The starting design is an 80-residue minibinder that rests its second and third helices against strand and loop residues of an OsmC-like protein from Gammaproteobacteria.

Target sequence: MKASVKWTDGRQFVAEAGSGHSVVIDGPPDHGGRNTGPRPMEMLLMGMGACTSFDVLEILEKSRAPVADCVASIEAERADSVPSVFTKIHIHFTVSGQGLKEKQVKRAVELSADKYCSASIMLAKGGVEVTHSFTIVEE

Starting design: SYMAQLERMKVRELRAYMRRQGASPAMIRRVLRIMRRKFRRVRAAGIRDKEQQRRIAQGIYNHFAKHFRQRHAREHHHHQ

Modelled complex:
């Protein structure tokens, strides 16, 4: 697995994945950036959220759950020190559908977080308190 | 925008499909509400490539056609 991150100007970068896709990364204006893209640490949260959601949706699909939509909302805390590492990350899944079962959704979220999501497991082993929750929306 | 055009086309197509299957107006409104929410999310992502936009729009259509069939079958089963 390969990637490159190429400086353009100020605190902006073009990140290129080995899959052939690119993302702009940038810093906040008060730290020399122009706010033209997500921050480096936000990219970690987005990657984690997508990794976990991929597993949740696959597990739900395999159990034939009637999922209409799935949104992961992520909140994180960072240490006051330098380096300002993540100390806590919480992922809340809003899972929408008609006839979803609580045990089914709970199982998918727990299996993803505890067994299958490489990003969540790696961060937890690194000392980050990783937690999750879910809401089912009947629709 | 091109994605907005694709959204209008796919919404019209799915509505017509659901009507042909005898779906109630309330069910049609519920399914389309979720579908439009997903299209708004895609528009916000700013994808420019027209071929990718067409593939995404078709994928969203296919997902909600499947969702509708599952939901409609449940109602049909309960009424037989």
């Amino acid at each position: 697995m390969k990637a490159s991150v190429k400086w353009t100007d100020g605190r902006q970068f073009v990140a290129e994945a080995g899959s052939g896709h690119s993302v702009v990364i940038d810093g906040p204006p008060d730290h020399g950036g122009r706010n033209t893209g997500p921050r480096p640490m936000e990219m970690l949260l987005m990657g984690m959220g997508a990794c976990t959601s991929f597993d949740v949706l696959e597990i739900l699909e395999k159990s034939r759950a009637p999922v209409a939509d799935c949104v992961a909302s992520i909140e994180a805390e960072r240490a006051d020190s330098v380096p300002s590492v993540f100390t806590k990350i919480h992922i809340h899944f809003t899972v929408s559908g008609q006839g979803l079962k609580e045990k089914q959704v709970k199982r998918a979220v727990e299996l993803s977080a505890d067994k299958y999501c490489s990003a969540s497991i790696m961060l937890a082993k690194g000392g980050v308190e990783v937690t999750h929750s879910f809401t089912i929306v009947e629709e | 925008s091109y994605m907005a055009q694709l959204e209008r086309m796919k919404v019209r197509e799915l509505r017509a499909y659901m009507r042909r299957q005898g779906a109630s107006p309330a069910m049609i409104r519920r399914v389309l509400r979720i579908m439009r929410r997903k299209f708004r999310r895609v528009r916000a992502a700013g994808i420019r490539d027209k071929e990718q936009q067409r593939r995404i729009a078709q994928g969203i259509y296919n997902h909600f056609a499947k969702h509708f069939r599952q939901r409609h079958a449940r109602e049909h089963h309960h009424h037989q």

All structures here are predicted, and every binding outcome is computed from them rather than measured.

On binder helix 2, R37 forms salt bridges with target D69 and E139, R41 pairs with D69, and I34 lies against A68 and E139. Binder K38 hydrogen-bonds to the target's A68 backbone. On helix 3, H63 and H67 meet target A68, while R71 reaches Q98 and E139.

## R74A

If the binder carried R74A, would its predicted binding get stronger? No, it would stay about the same. Binder R74 only grazes target P66 and Q98, so there may be little to lose here, although the candidate cannot be placed reliably. The start remains the working design.

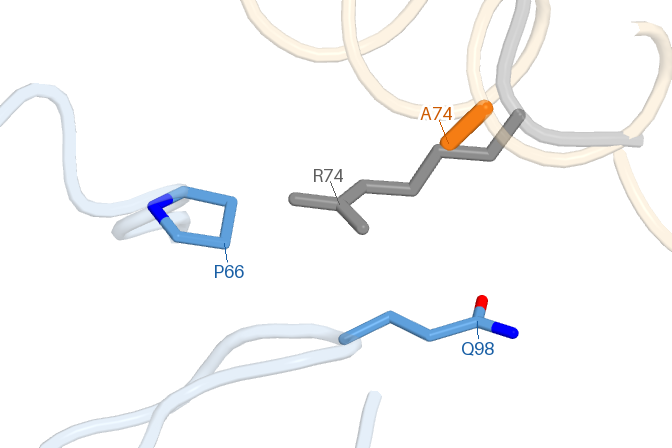
R74A beside target P66 and Q98, with the old side chain gray, the new one orange and target residues blue. Dashes in these pictures mark polar contacts in a single prediction; a bond that most other predictions lack is treated as absent in the text.

## Q52L

True or false: the Q52L candidate is predicted to bind less tightly than the working design. True. Binder Q52, on helix 3, merely brushes target H21, and the leucine version has no dependable pose. So faint a contact does not explain the loss.

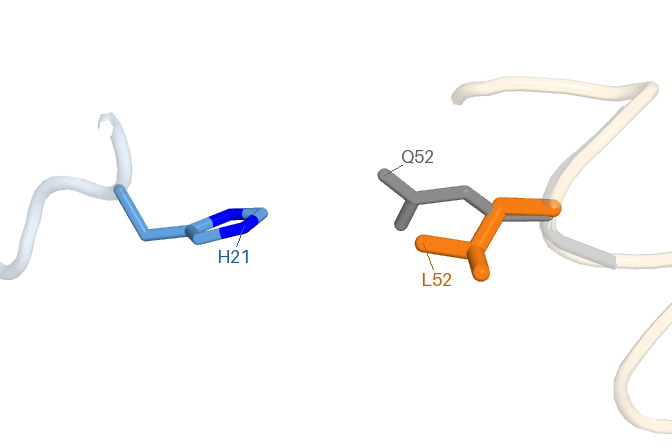
Q52L near target H21, with the candidate laid onto the earlier design's pose.

## K38W

How does K38W change predicted affinity? It probably lowers it. Binder K38 bonds to the target's A68 backbone and lies against acidic D69. A bulky, neutral tryptophan plausibly suits that spot less than a flexible, positive lysine, though its placement is uncertain.

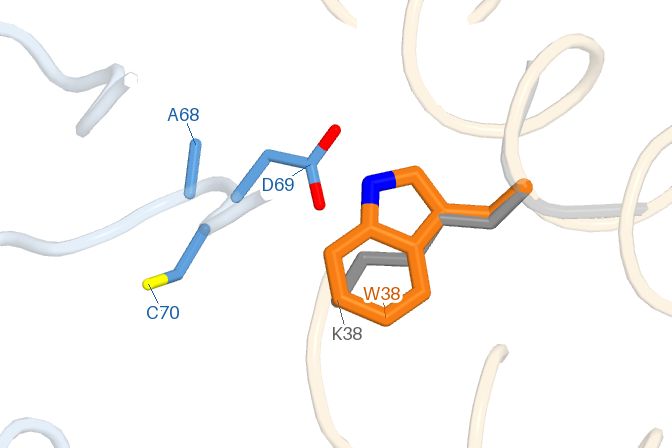
K38W overlaid on the earlier pose, with target A68, D69 and C70.

## H67F and R74Q

Would a candidate with H67F and R74Q bind better or worse than the working design? Worse, by prediction. Binder H67 rests on target A68, while R74 skims P66 and Q98. The mutations remove a ring's hydrogen-bonding ability and a positive charge, but no clear pose emerges and neither can be blamed alone.

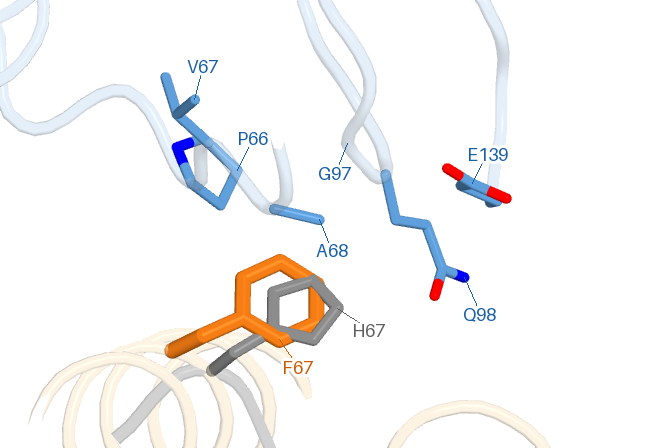
H67F among target P66, V67, A68, G97, Q98 and E139.

## R37M and F64Y

What is your verdict on R37M with F64Y: a help, a hindrance, or neither? A predicted hindrance. Methionine cannot replace binder R37's salt bridges to target D69 and E139, whereas F64, on helix 3, hardly reaches target A68. Lost charge is a plausible cause, but the mutations come together and the pose is unresolved.

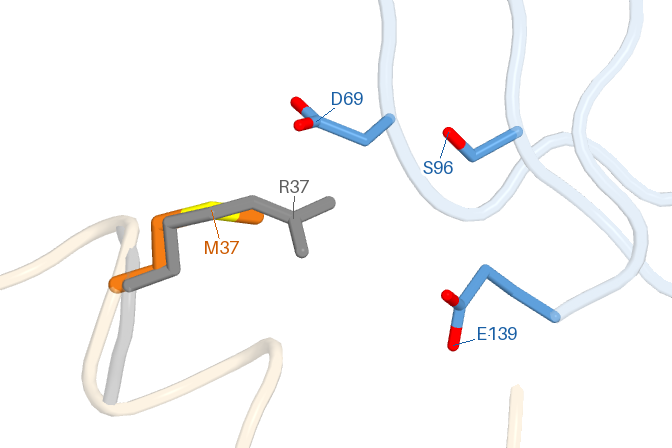
R37M beside target D69, S96 and E139.

## R37H

If the binder carried R37H alone, would binding get stronger? No, it is predicted to weaken. This candidate also lacks a trustworthy pose. Histidine is shorter than arginine and mostly neutral, so both replacements at this position suggest that target D69 and E139 favor a long, positive partner.

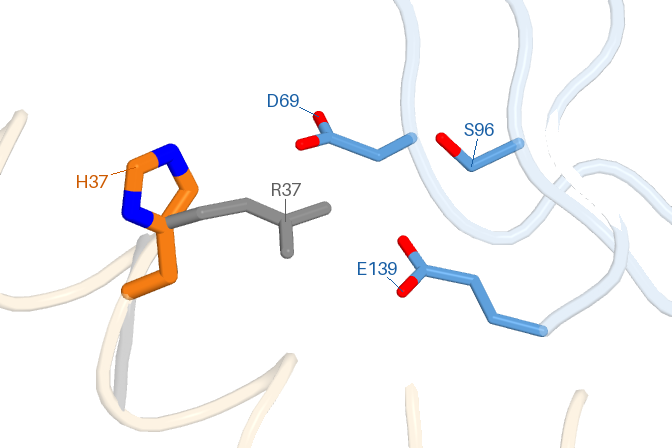
R37H overlaid on the earlier pose, with target D69, S96 and E139.

## H67Y

True or false: the H67Y candidate binds less tightly than the working design. False; it is predicted to bind more tightly. Where binder H67 rests only on target A68, tyrosine spreads across P66, V67 and A68 and hydrogen-bonds to the backbones of Q98 and E139. Its ring seems to supply packing while its hydroxyl anchors it.

Binder R71 meanwhile trades its bonds to the target's Q98 side chain and E139 backbone for one to the Q98 backbone. H67Y joins the working design.

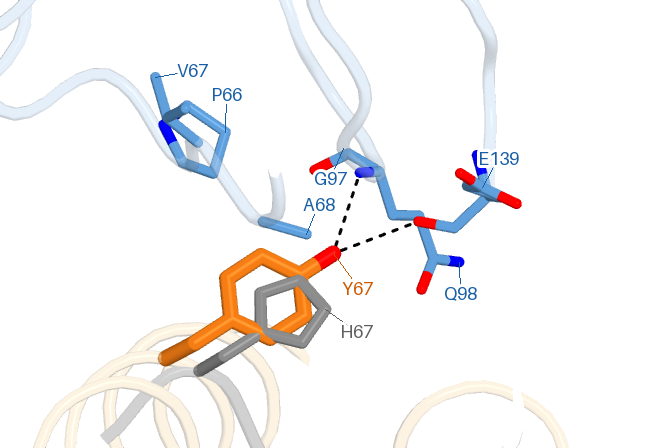
H67Y among target P66, V67, A68, G97, Q98 and E139.

## H63Y and R71V

Would a candidate with H63Y and R71V bind the target better or worse than the working design? Better, by prediction, and both are carried forward. Before the change, binder H63 bonds to the backbones of target V67 and A68, and tyrosine keeps the V67 bond. Binder V71 still leans on target Q98 but lacks arginine's backbone bond.

Elsewhere, binder Q70 gains a bond to the target's R64 backbone and packing against P66, while binder K38 exchanges a D69 salt bridge for an A68 backbone bond. The benefit may lie in this wider resettling, and neither mutation earns sole credit.

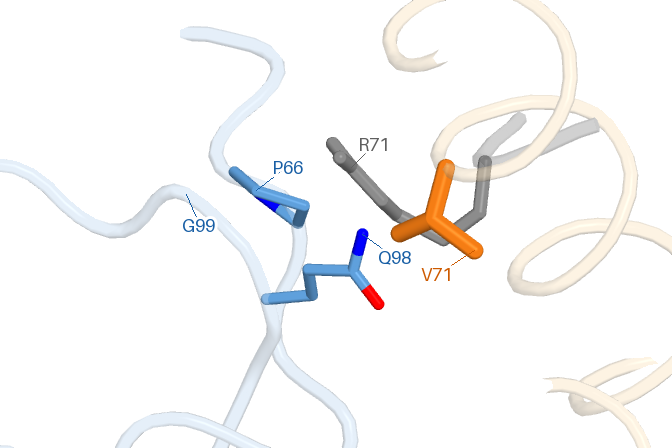
R71V beside target P66, Q98 and G99.

## F64Y and E75F

How do F64Y and E75F change predicted affinity? They probably leave it unchanged. Binder Y64 keeps phenylalanine's packing on target A68 and adds a backbone bond there, but binder K38 loses its own A68 bond and its packing against D69, so the effects may cancel. Binder position 75 only grazes target Q98 either way. Neither mutation is kept.

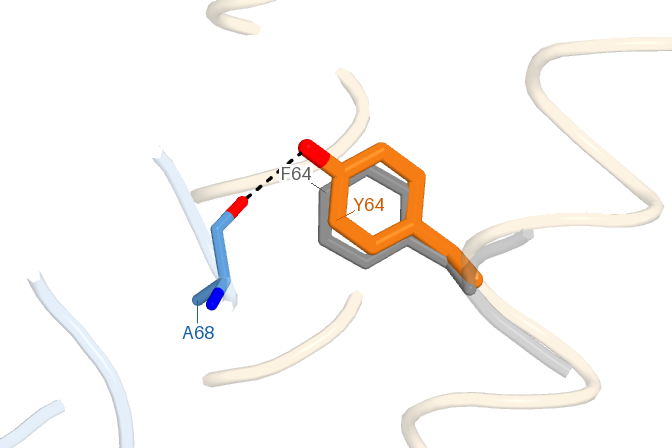
F64Y beside target A68.

## R74Q

Would a candidate with R74Q alone bind better or worse than the working design? Far worse, according to the prediction. Binder R74 now lies against target G99 and bonds to its backbone, and with glutamine no reliable pose remains. Alanine is tolerated in the starting design, where R74 hardly reaches the target, so arginine's value seems to depend on the surrounding interface.

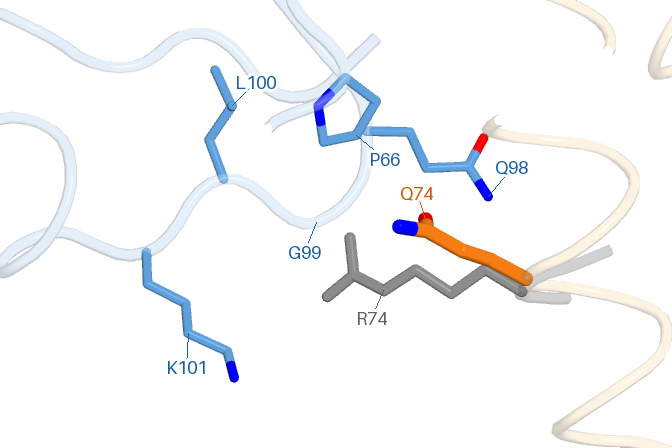
R74Q with target P66, Q98, G99, L100 and K101.

## F64M

Is F64M a help, a hindrance, or neither? A help to predicted binding, and it enters the working design. Binder F64 sits against target A68, yet methionine makes no lasting target contact. Binder K38, however, moves from simply touching target D69 to forming a salt bridge. A slimmer, flexible side chain may let its neighbors settle better.

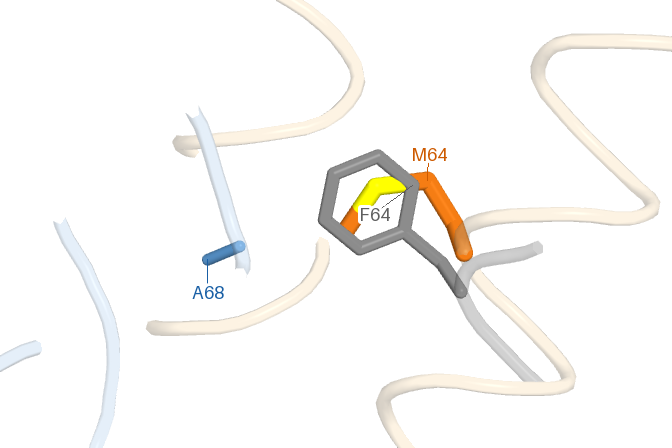
F64M beside target A68.

## E75S

True or false: the E75S candidate binds less tightly than the working design. False; predicted binding is roughly equal. Binder E75 now hydrogen-bonds to target Q98, which the shorter serine scarcely reaches. That bond appears dispensable, perhaps because water can replace it. E75 stays.

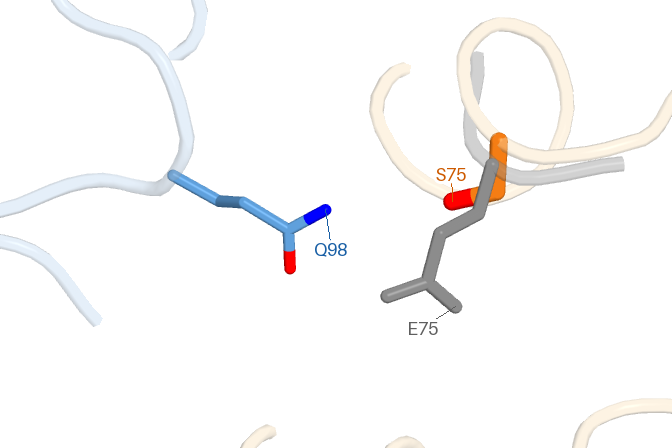
E75S beside target Q98.

## N62D

How does N62D change predicted affinity? It probably makes no difference. Neither asparagine nor aspartate at this helix 3 position holds a contact with the target, which may be why the added negative charge goes unfelt. The mutation is not kept.

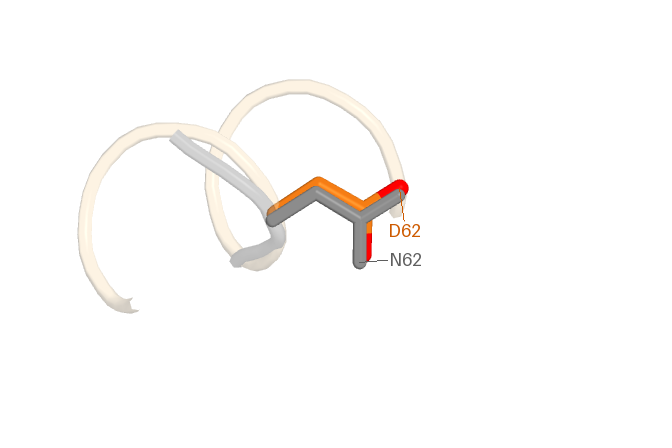
N62D, with no target residue close enough to be drawn.

## E75L

Would the E75L candidate bind better or worse? Neither; it is predicted to roughly match the working design, which stays unchanged. Leucine gives up the hydrogen bond to target Q98, and binder V71 also slips off that residue. As with serine, little seems to depend on the glutamate's bond.

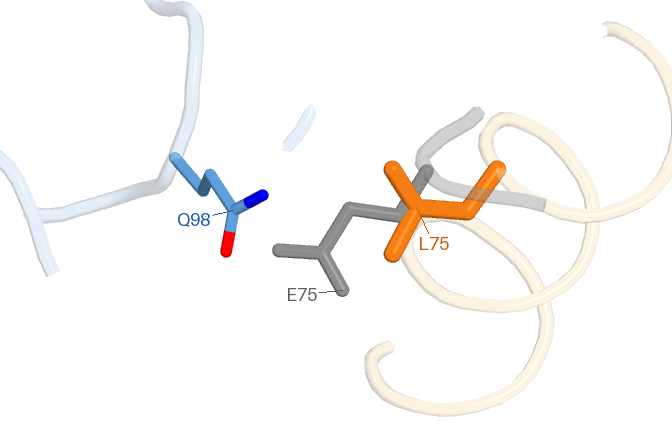
E75L beside target Q98.

## R30A and Y67W

What is your verdict on R30A with Y67W? A hindrance to predicted binding. Binder R30, on helix 2, bonds to target Q98 and rests against E139, while alanine only brushes E139. Binder W67 still packs broadly but swaps tyrosine's bonds to the target's Q98 and E139 backbones for one to the P66 backbone.

Binder Y63 gains contact with target A68, and binder E75 loses its Q98 bond. The lost hydrogen bonds may outweigh the gains, but either mutation could be responsible.

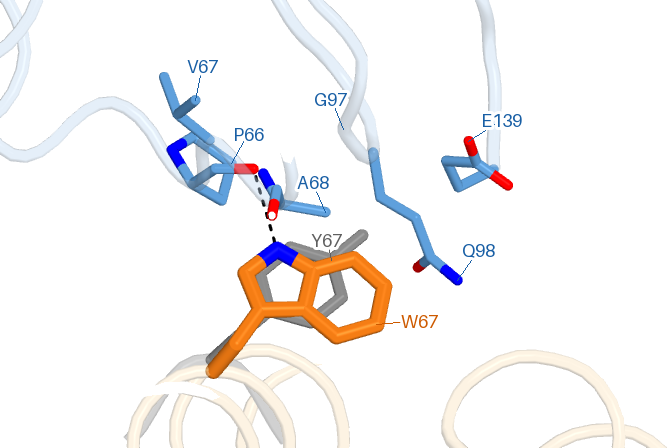
Y67W among target P66, V67, A68, G97, Q98 and E139.

## R33W and Y67E

If the binder carried R33W and Y67E, would binding get stronger? No, it is predicted to weaken greatly, leaving no dependable pose. Binder R33, on helix 2, only skims target E139, while Y67 covers P66, V67, A68 and G97. Glutamate removes that ring and could bring negative charge near target E139, a plausible cause, although R33W may contribute.

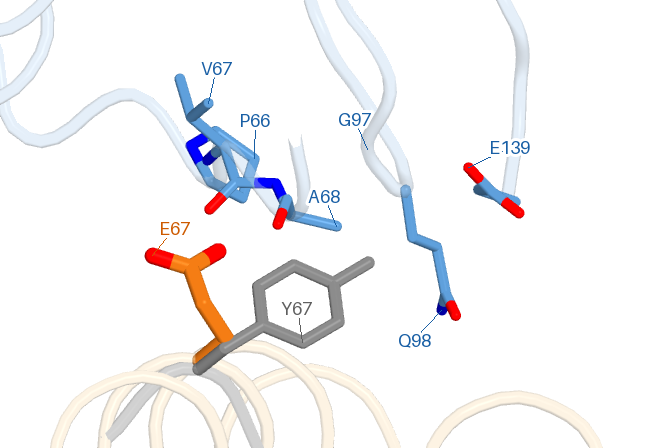
Y67E overlaid on the earlier pose, with target P66, V67, A68, G97, Q98 and E139.

## What the target wants

The best design carries H63Y, F64M, H67Y and R71V. It is predicted to bind far better than the start, with a confidently modelled interface.

Final design: SYMAQLERMKVRELRAYMRRQGASPAMIRRVLRIMRRKFRRVRAAGIRDKEQQRRIAQGIYNYMAKYFRQVHAREHHHHQ

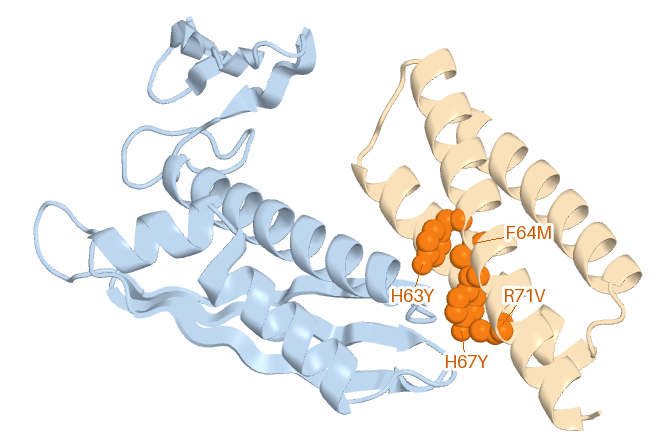
The final complex, with the target pale blue, the binder pale orange and side chains that differ from the start as orange spheres.

On binder helix 2, the predictions favor long, positive side chains at 37 and 38, facing the acidic patch of target D69 and E139. Binder R30, I34 and R41 also meet that patch, though none is tested alone.

On helix 3, they favor tyrosine at 67, combining ring packing with bonds to the target backbone, and flexible methionine over phenylalanine at 64. Binder Y63 and V71 are favored as a pair. Arginine is worth keeping at 74, where it ends up against target P66 alongside binder Q70, while binder K66 forms a salt bridge with target E61. Binder positions 62 and 75 tolerate the replacements tried.

The predictions argue against removing the charge at binder 37 or 38, placing leucine at 52, or using glutamine at 74. Less certainly, because they appear only in paired mutations, phenylalanine, tryptophan and glutamate are disfavored at 67.